# Designing a nanobody against Elongin-A

The target is Elongin-A, possibly a single domain of it: MMRRDQIRAHKRPTPTLVDLCVQKVIHNVRYLGNVGSFDQHMLEQILPHCTADQLMHVEKSTKGRDLSPVTDKLWKKFFEKQFGTNSTDEVIKRMKEKRVSFRWMQLFESLMGK

The starting nanobody, numbered sequentially along its chain: QVQLVESGGGLVQAGGSLRLSCAASGFPLSRGDTYWYRQAPGKEREWVAAIYSSDGSTRYADSVKGRFTISRDNAKNTVYLQMNSLKPEDTAVYYCNVEFKLPFGIVLPYWGQGTQVTVSA

In silico complex, binder last:
Amino acid sequence: MMRRDQIRAHKRPTPTLVDLCVQKVIHNVRYLGNVGSFDQHMLEQILPHCTADQLMHVEKSTKGRDLSPVTDKLWKKFFEKQFGTNSTDEVIKRMKEKRVSFRWMQLFESLMGK
Amino acid sequence: QVQLVESGGGLVQAGGSLRLSCAASGFPLSRGDTYWYRQAPGKEREWVAAIYSSDGSTRYADSVKGRFTISRDNAKNTVYLQMNSLKPEDTAVYYCNVEFKLPFGIVLPYWGQGTQVTVSA
């Protein structure tokens, strides 16, 4: 007779309706604009799939909500990919020395221009 | 991935001319201050010329004034150094350097690998 815990170890979780909706949005991420109504869980799953240009469009299209709690780490990754680890570390070091902070999106915009 | 690639160096007779290029990828050169430096064998690297992003103004070391011209082509994302009336003392490896100024006095420098210029007597 098989034990109950052996049977449970072979089961995979069933995706929720929210999980299926998130996958559909990810598939269509290039059409994203205003995400002000999205909860943080959905943003954390969806927004990492954006390119830098797509994420900038989302940031500009979303009014009345600060997305930086989710997006600032994504902008740091974009900055590091573009400008290198050494430049990223220098920015972090100088922010600490000067006792300032700024969002990585702002730094990315200032260097890429236009 | 920011990258600077210098080209246009070579061997030239005294009195001749060369045009060096610094082609950038991964960022717009119009957003940074661009410098040319040179280093002769056994000597310290020395500044030669600058073009500034703020107003496009140019500056030159006294040793090259009137002979060298720095310029920028934003469409090609390239900075040039036109070198005329070349002298043997201009013999050096020429380096392109770009500095990006961020808020709060943060400056990010990037360097090319250099291009050799040799001026024979």
């Amino acid at each position: 007779m098989m034990r109950r815990d052996q049977i449970r170890a072979h089961k995979r979780p069933t995706p929720t309706l929210v999980d299926l909706c998130v996958q559909k949005v990810i598939h269509n991420v290039r059409y994203l604009g205003n995400v002000g109504s999205f909860d943080q869980h959905m943003l954390e799953q969806i927004l990492p799939h954006c390119t830098a240009d797509q994420l900038m469009h989302v940031e500009k299209s979303t009014k009345g909500r600060d997305l930086s709690p989710v997006t600032d780490k994504l902008w740091k990754k974009f900055f590091e990919k573009q400008f290198g680890t050494n430049s990223t570390d220098e920015v972090i070091k100088r922010m600490k020395e000067k006792r300032v902070s700024f969002r990585w999106m702002q730094l990315f915009e200032s260097l890429m221009g236009k | 991935q920011v990258q600077l690639v210098e080209s246009g160096g070579g061997l030239v007779q005294a009195g001749g001319s060369l045009r060096l290029s610094c082609a950038a990828s991964g960022f717009p050169l119009s957003r940074g201050d661009t410098y040319w430096y040179r280093q002769a064998p056994g000597k310290e690297r020395e500044w030669v010329a600058a073009i500034y992003s703020s107003d496009g103004s140019t500056r030159y070391a006294d040793s090259v004034k009137g002979r060298f011209t720095i310029s920028r082509d934003n469409a090609k994302n390239t900075v040039y150094l036109q070198m005329n009336s070349l002298k043997p003392e201009d013999t050096a490896v020429y380096y392109c350097n770009v500095e990006f100024k961020l808020p709060f006095g943060i400056v990010l420098p990037y360097w090319g690998q250099g291009t050799q210029v040799t001026v024979s007597a």

All structures and binding outcomes here come from computation, not from experiment.

## Round 1: S53A/F100L

Does S53A/F100L strengthen binding to the target? Yes, it is predicted to, and this variant becomes the parent sequence. In the binder's CDR3, Phe100 rests against target Leu111, whereas Leu100 reaches both Leu111 and Phe83. The smaller, branched side chain may fit this hydrophobic patch better. Binder Arg31 also gains a hydrogen bond to the backbone of target Gly113. CDR2 position 53 makes no lasting contact either way, but neither mutation is tested alone.

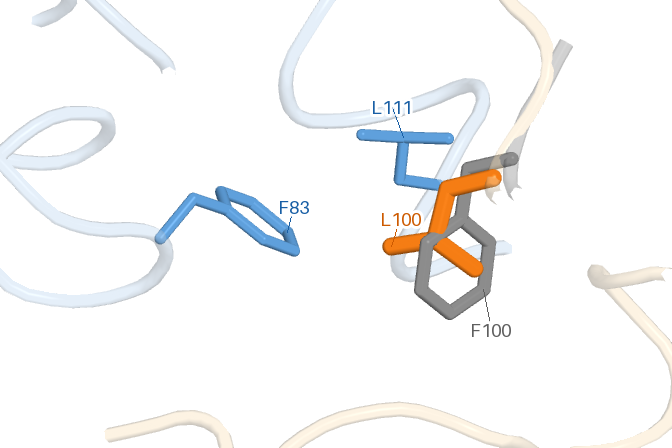
F100L beside target Phe83 and Leu111, with the old side chain gray, the new one orange and target residues blue. In every panel, a dashed line is a polar contact in that particular model; only those that persist from model to model count as bonds in the text.

## Round 2: F104G

Could F104G weaken the interaction? Unlikely; it is predicted to strengthen it, and joins the parent sequence. CDR3 Phe104 lies against target Val100 and Phe102, while glycine only grazes Lys98 and Phe102. Its neighbours gain, however: binder Pro103 now meets target Leu107 and Ser110, and binder Ile106 meets target Lys98. Trading the ring for a flexible glycine probably lets the loop settle closer.

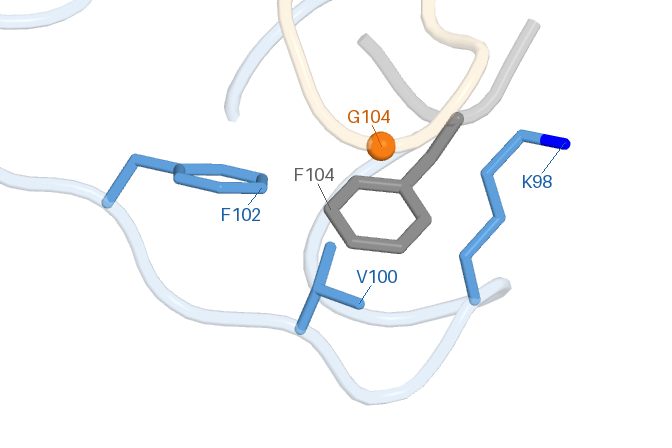
F104G with target Lys98, Val100 and Phe102.

## Round 3: G32A/V107R/P109Q

How does G32A/V107R/P109Q affect the thermodynamic favourability of binding? It goes up in the prediction, and all three mutations carry forward. Binder positions 32 (CDR1) and 109 (CDR3) stay clear of the target, and Arg107 only brushes target Glu90. The visible gain is at binder Phe27, which now nestles against target Phe83, Leu111 and Met112. An indirect change in loop shape is plausible, though no single mutation can be credited.

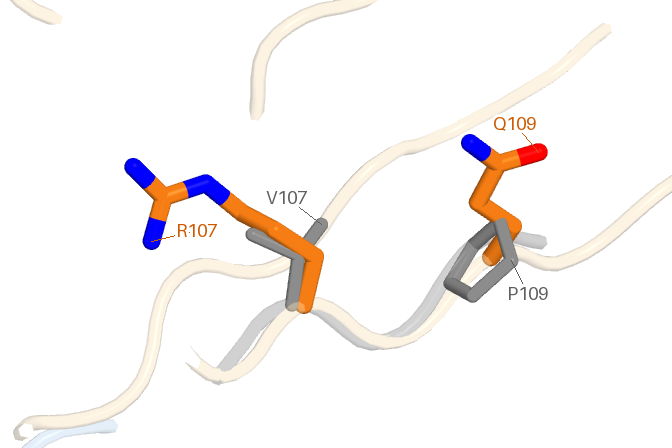
V107R and P109Q, with no target residue near enough to draw.

## Round 4: Y110T

Does the Y110T variant lose affinity? Yes, predicted affinity falls, so the parent sequence stays. Tyr110, at the end of CDR3, hydrogen-bonds to target Ser87 and the backbone of Phe83. Threonine also has a hydroxyl but is probably too short to deliver it, and makes no lasting contact. Binder Leu102 also leaves target Phe79.

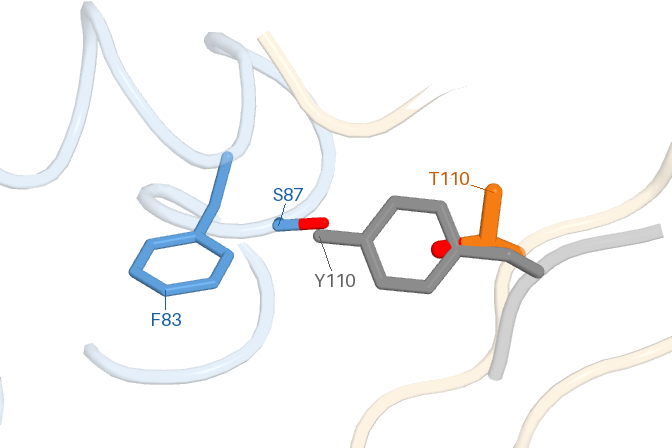
Y110T with target Phe83 and Ser87.

## Round 5: F27P/G105L/Y110L

If we swap in F27P/G105L/Y110L, does the binder hold on any differently? Yes, its modelled hold is far weaker, and the variant is dropped. In CDR1, Pro27 keeps target Phe83 and Met112 but misses Leu111. Binder Leu110 cannot make tyrosine's hydrogen bonds, and position 105 merely skims target Lys98 before and after. Binder Gly26 and Arg31 also lose hydrogen bonds, to target Gln82 and Leu111 respectively.

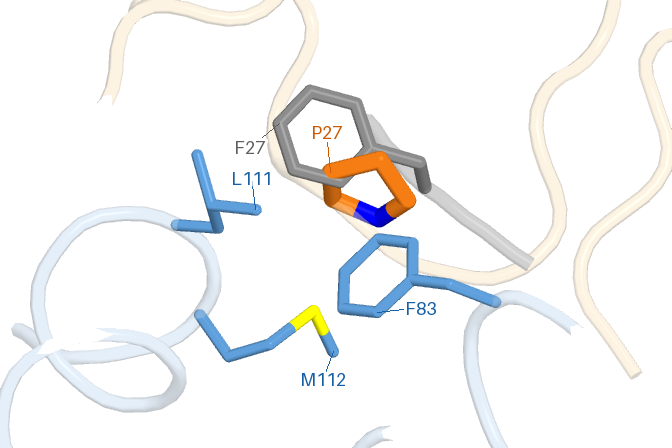
F27P with target Phe83, Leu111 and Met112.

## Round 6: G26R/G105T/L108N

Will the target be bound less tightly after G26R/G105T/L108N? Yes, far less tightly by prediction, and the parent sequence stands. No reliable bound arrangement emerges, so only the old contacts offer clues. Binder Gly26 hydrogen-bonds through its backbone to target Gln82, and Gly105 is peripheral. CDR3 Leu108 lies along a target helix at Ser87, Glu90 and Val91, where polar asparagine may be a poor substitute.

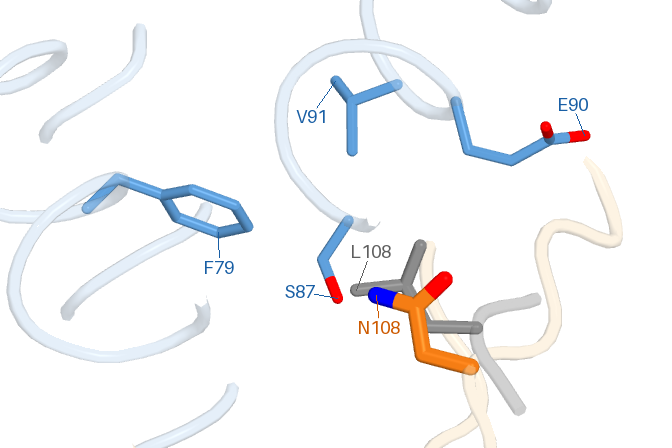
L108N with target Phe79, Ser87, Glu90 and Val91.

## Round 7: L102K/Y110W

Does L102K/Y110W strengthen binding? No, predicted binding is far weaker, with no dependable placement on the target, and the pair is discarded. CDR3 Leu102 sits among target Phe79, Leu107 and Leu111, a greasy site where burying lysine's charge would be costly. Tryptophan at binder position 110 also lacks tyrosine's hydroxyl. Either could contribute.

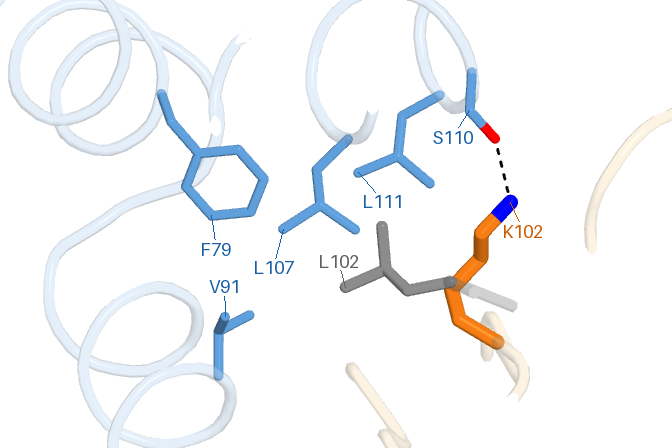
L102K with target Phe79, Val91, Leu107, Ser110 and Leu111.

## Round 8: R107K

Could R107K weaken the interaction? Unlikely; it is predicted to stay similar, and the parent sequence keeps arginine. Both positively charged side chains make only glancing contact with target Glu90, so little seems to depend on which one the binder carries.

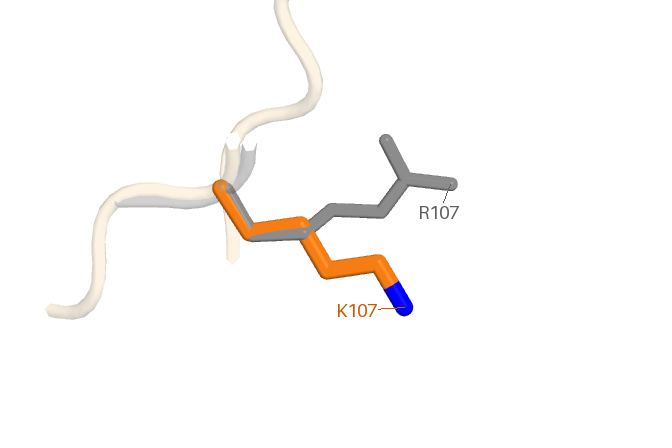
R107K, with no target residue near enough to draw.

## Round 9: G26P/R31N/R107P

What does G26P/R31N/R107P do to the favourability of binding? It goes down in the model, so nothing is kept. Binder Asn31 preserves arginine's hydrogen bonds to the backbone of target Leu111 and Gly113. Binder Pro26 trades a hydrogen bond for packing on target Gln82 and Met112, and Pro107 has no lasting contact. Meanwhile, binder Phe27 loses target Leu111 and Met112, and binder Leu100 loses target Phe83. The rigid prolines may be distorting the loops.

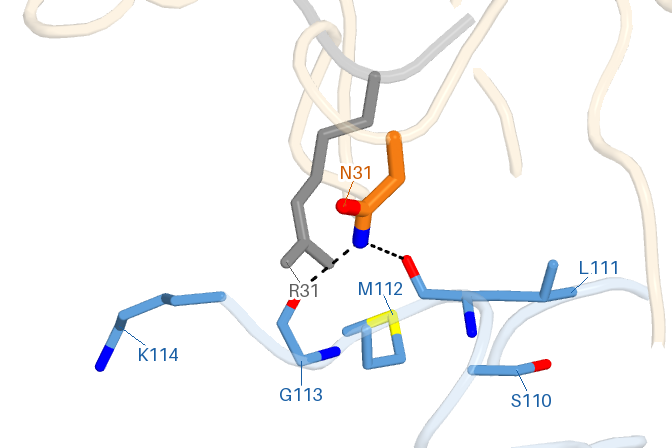
R31N with target Ser110, Leu111, Met112, Gly113 and Lys114.

## Round 10: F27L/L100S/P103Y

Does the F27L/L100S/P103Y variant lose affinity? Yes, a large loss is predicted, and it is set aside. Binder Leu27 retains only target Leu111, which the small, polar Ser100 scarcely reaches, so both let go of target Phe83. Binder Tyr103 keeps target Phe102 and Ser110 but exchanges Leu107 for Gln106. Binder Arg31 loses its hydrogen bonds too. Thinner hydrophobic packing is a likely cause.

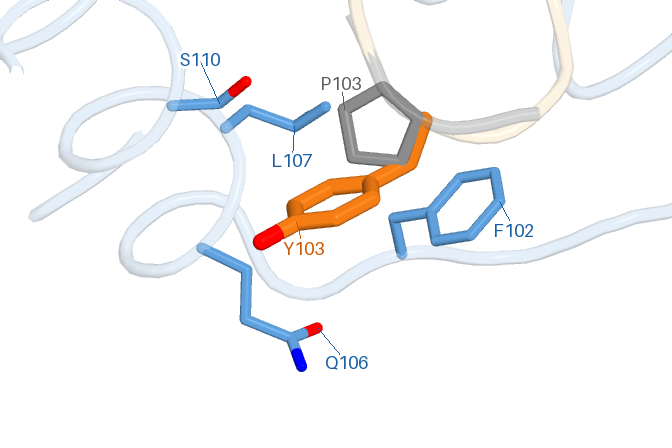
P103Y with target Phe102, Gln106, Leu107 and Ser110.

## Round 11: K101V/L102P

With K101V/L102P swapped in, does the binder hold on any differently? Yes, it is expected to lose much of its hold, and the parent sequence remains. CDR3 position 101 only grazes target Leu111 in either form. Binder Pro102 still meets target Leu107 and Leu111 but falls short of Phe79, and binder Phe27 comes off its patch. Proline's short reach and constrained backbone may both matter.

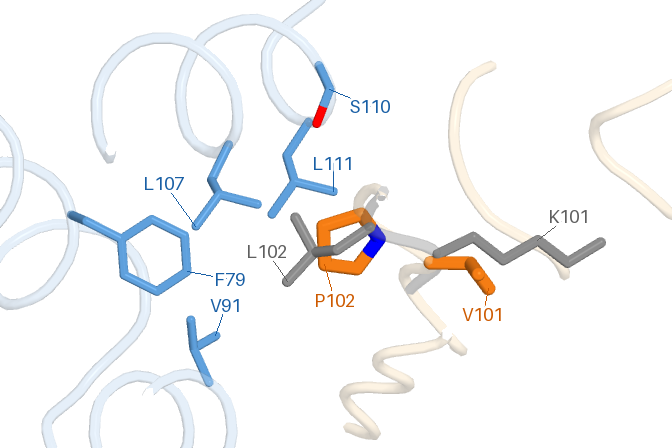
L102P and K101V with target Phe79, Val91, Leu107, Ser110 and Leu111.

## Round 12: P103S

Will the target be bound less tightly after P103S? Yes, much less tightly in the prediction, so proline stays. In CDR3, Pro103 fits against target Phe102, Leu107 and Ser110, while serine keeps only Phe102. Over in CDR1, Phe27 loses target Phe83, Leu111 and Met112. This lone mutation suggests that proline supplies both a compact nonpolar surface and a loop shape that seats the rest of the binder.

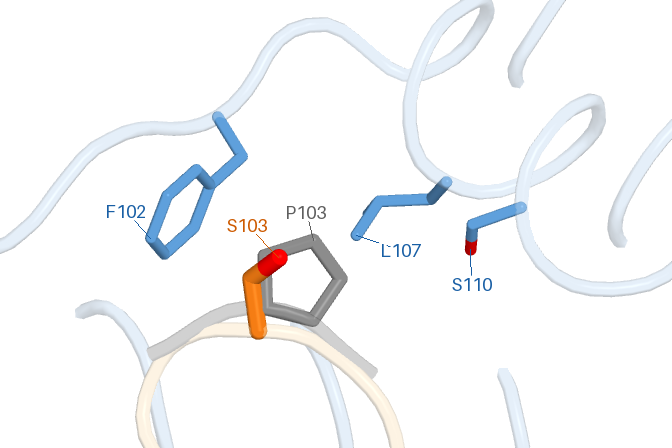
P103S with target Phe102, Leu107 and Ser110.

## Round 13: L100P/L102I/L108Y

Does L100P/L102I/L108Y strengthen binding? No, computed binding is far weaker, and the variant is not kept. No trustworthy complex appears. In the parent sequence, these CDR3 leucines cover target Phe79, Phe83, Val91, Leu107 and Leu111. The replacements are still largely nonpolar, which hints that shape matters as well as greasiness.

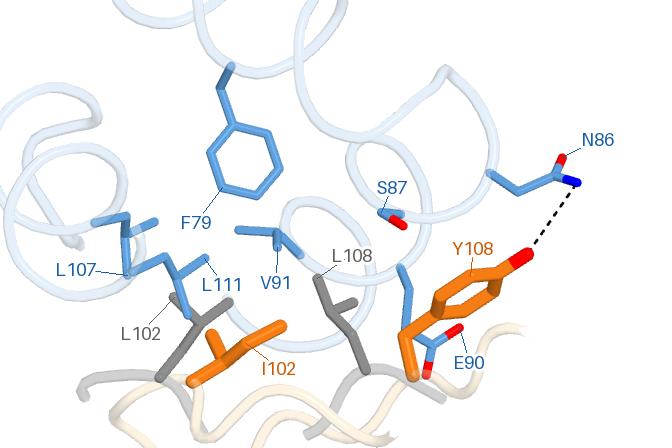
L108Y and L102I with target Phe79, Asn86, Ser87, Glu90, Val91, Leu107 and Leu111.

## Round 14: F27S/L102K/P103G

Could F27S/L102K/P103G weaken the interaction? Yes, it is predicted to weaken it greatly, and the parent sequence is unchanged. The binder finds no convincing position. It gives up an aromatic ring near target Phe83, places a charge where leucine met target Phe79, and loses the proline beside target Phe102. Their separate costs cannot be told apart.

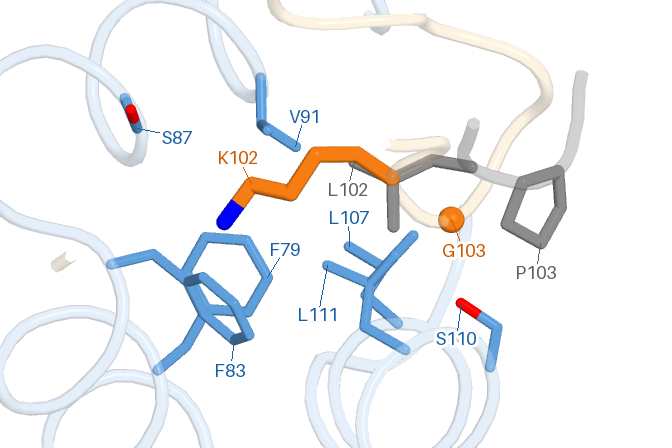
L102K and P103G, laid onto the parent sequence's pose, with target Phe79, Phe83, Ser87, Val91, Leu107, Ser110 and Leu111.

## Round 15: L102N/L108Y/Y110F

How is the favourability of binding affected by L102N/L108Y/Y110F? It drops sharply in the model, and the variant is left behind. Binder Asn102 adds hydrogen bonds to target Ser110 and the Leu107 backbone, but loses Phe79. Binder Tyr108 spreads across target Phe79, Ser87, Val91 and Leu111. Binder Phe110 touches target Phe83 without tyrosine's hydrogen bonds, and binder Phe27 disengages. The new contacts apparently cannot repay these losses.

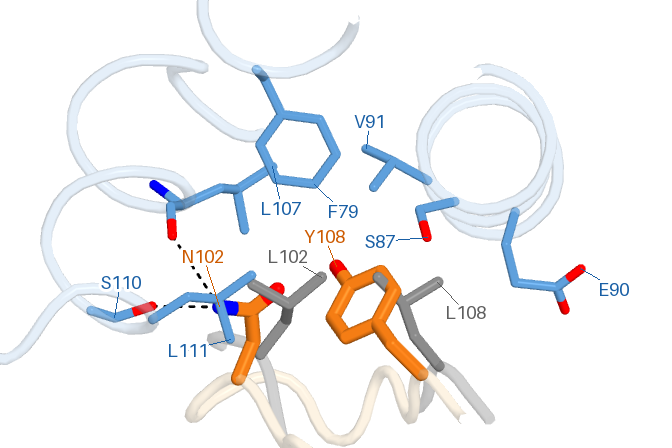
L108Y and L102N with target Phe79, Ser87, Glu90, Val91, Leu107, Ser110 and Leu111.

## Round 16: R31K/I106Y/L108N

Does the R31K/I106Y/L108N variant lose affinity? Yes, predicted affinity falls steeply, with no reliable complex, so the parent sequence stands. CDR3 Ile106 lies against target Arg94, Met95 and Lys98, probably using their nonpolar stretches. Tyrosine may crowd that spot, while Asn108 again removes the leucine beside target Val91. Whether binder Lys31 could keep arginine's hydrogen bonds is unknown.

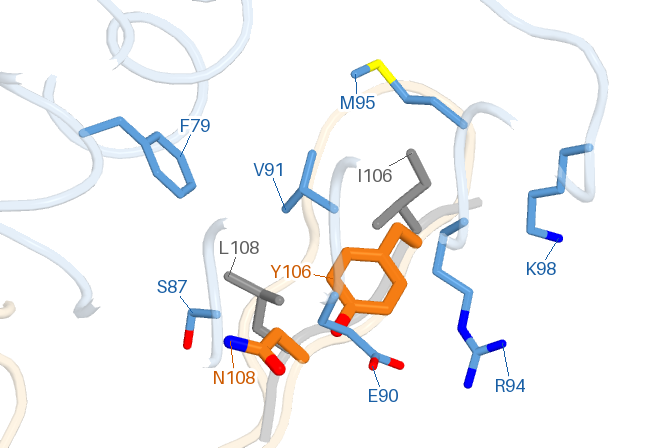
I106Y and L108N, laid onto the parent sequence's pose, with target Phe79, Ser87, Glu90, Val91, Arg94, Met95 and Lys98.

## Round 17: F27S/Y110F

If we swap in F27S/Y110F, does the binder hold on any differently? Yes, its predicted hold loosens, and neither mutation is kept. Binder Ser27 only skims target Phe83, Leu111 and Met112, where phenylalanine packed. Binder Phe110 rests on target Phe83 but has no hydroxyl for hydrogen bonding. Binder Arg31 also loses its bond to target Leu111. Both mutations plausibly contribute.

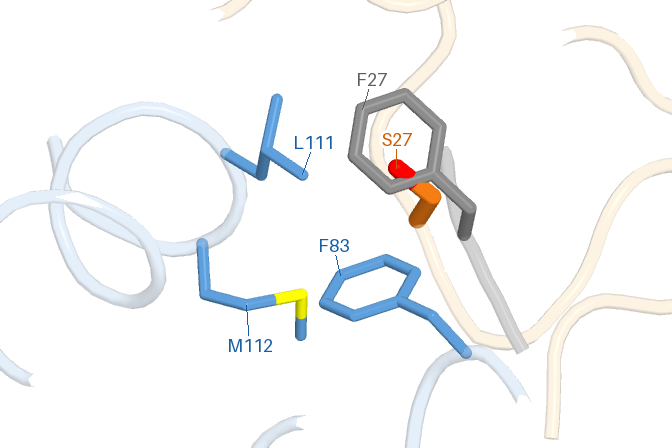
F27S with target Phe83, Leu111 and Met112.

## Round 18: L102V/P103I/L108R

Will the target be bound less tightly after L102V/P103I/L108R? Yes, the predicted loss is large, and the variant is dropped. With no credible placement, explanations are tentative. Binder Val102 may be too short for target Phe79, Ile103 lacks proline's backbone constraint, and Arg108 brings a charge beside target Val91, even if Glu90 is nearby.

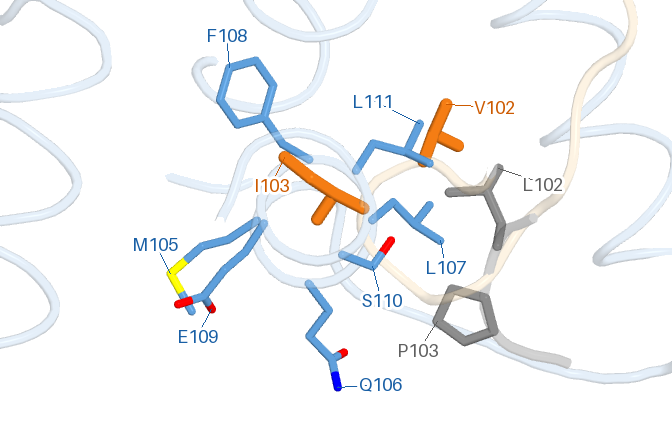
L102V and P103I, laid onto the parent sequence's pose, with the target stretch from Met105 to Leu111.

## Round 19: G26E/K101D

Does G26E/K101D strengthen binding? No, predicted binding stays about the same, and the parent sequence is retained. Binder Glu26 keeps the hydrogen bond to target Gln82, which runs through its backbone and needs no particular side chain. Binder Asp101, like lysine, only brushes target Leu111, which may explain why the charge reversal is tolerated.

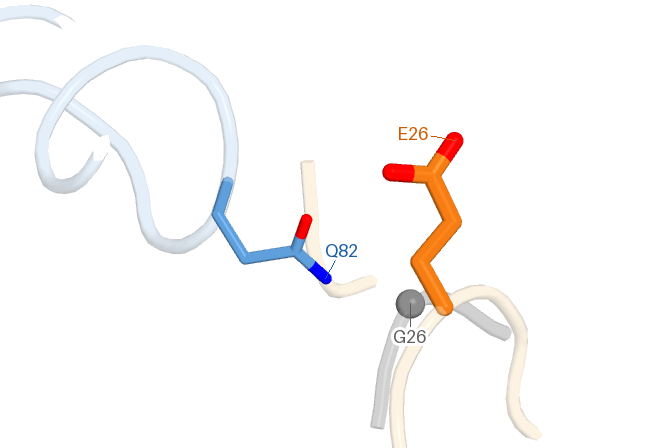
G26E with target Gln82.

## What does this target want from a binder?

The best design is the round 3 variant, carrying G32A/S53A/F100L/F104G/V107R/P109Q. It is predicted to bind far better than the start, with a confidently modelled interface.

Its sequence: QVQLVESGGGLVQAGGSLRLSCAASGFPLSRADTYWYRQAPGKEREWVAAIYASDGSTRYADSVKGRFTISRDNAKNTVYLQMNSLKPEDTAVYYCNVELKLPGGIRLQYWGQGTQVTVSA

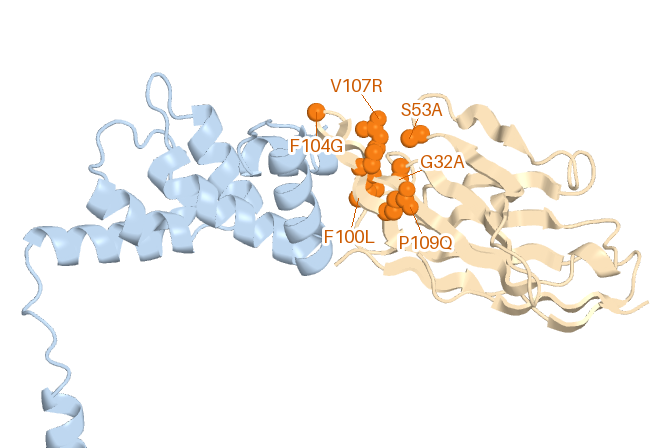
The final complex, with the target pale blue, the binder pale orange and side chains that differ from the start as orange spheres.

The predictions favour close-fitting nonpolar side chains over the target's helices. Binder Phe27 and Leu100 share target Phe83 and Leu111, and binder Leu102 reaches target Phe79, Leu107 and Leu111. Binder Ile106 and Leu108 follow the target helix from Ser87 to Lys98. At the CDR3 tip, proline is preferred to serine at 103, and glycine to phenylalanine at 104.

Hydrogen bonds complete the modelled interface. Binder Tyr110 bonds to target Ser87 and the Phe83 backbone, and binder Arg31 to the backbone of target Leu111 and Gly113. The backbones of binder Val2 and Gly26 engage target Gln82.

The predictions tolerate lysine at binder position 107, and Glu26 together with Asp101. They argue against replacing Tyr110 or Pro103, shrinking Phe27, or putting polar, charged or differently shaped residues in place of the CDR3 leucines, though most of that evidence comes from combined mutations.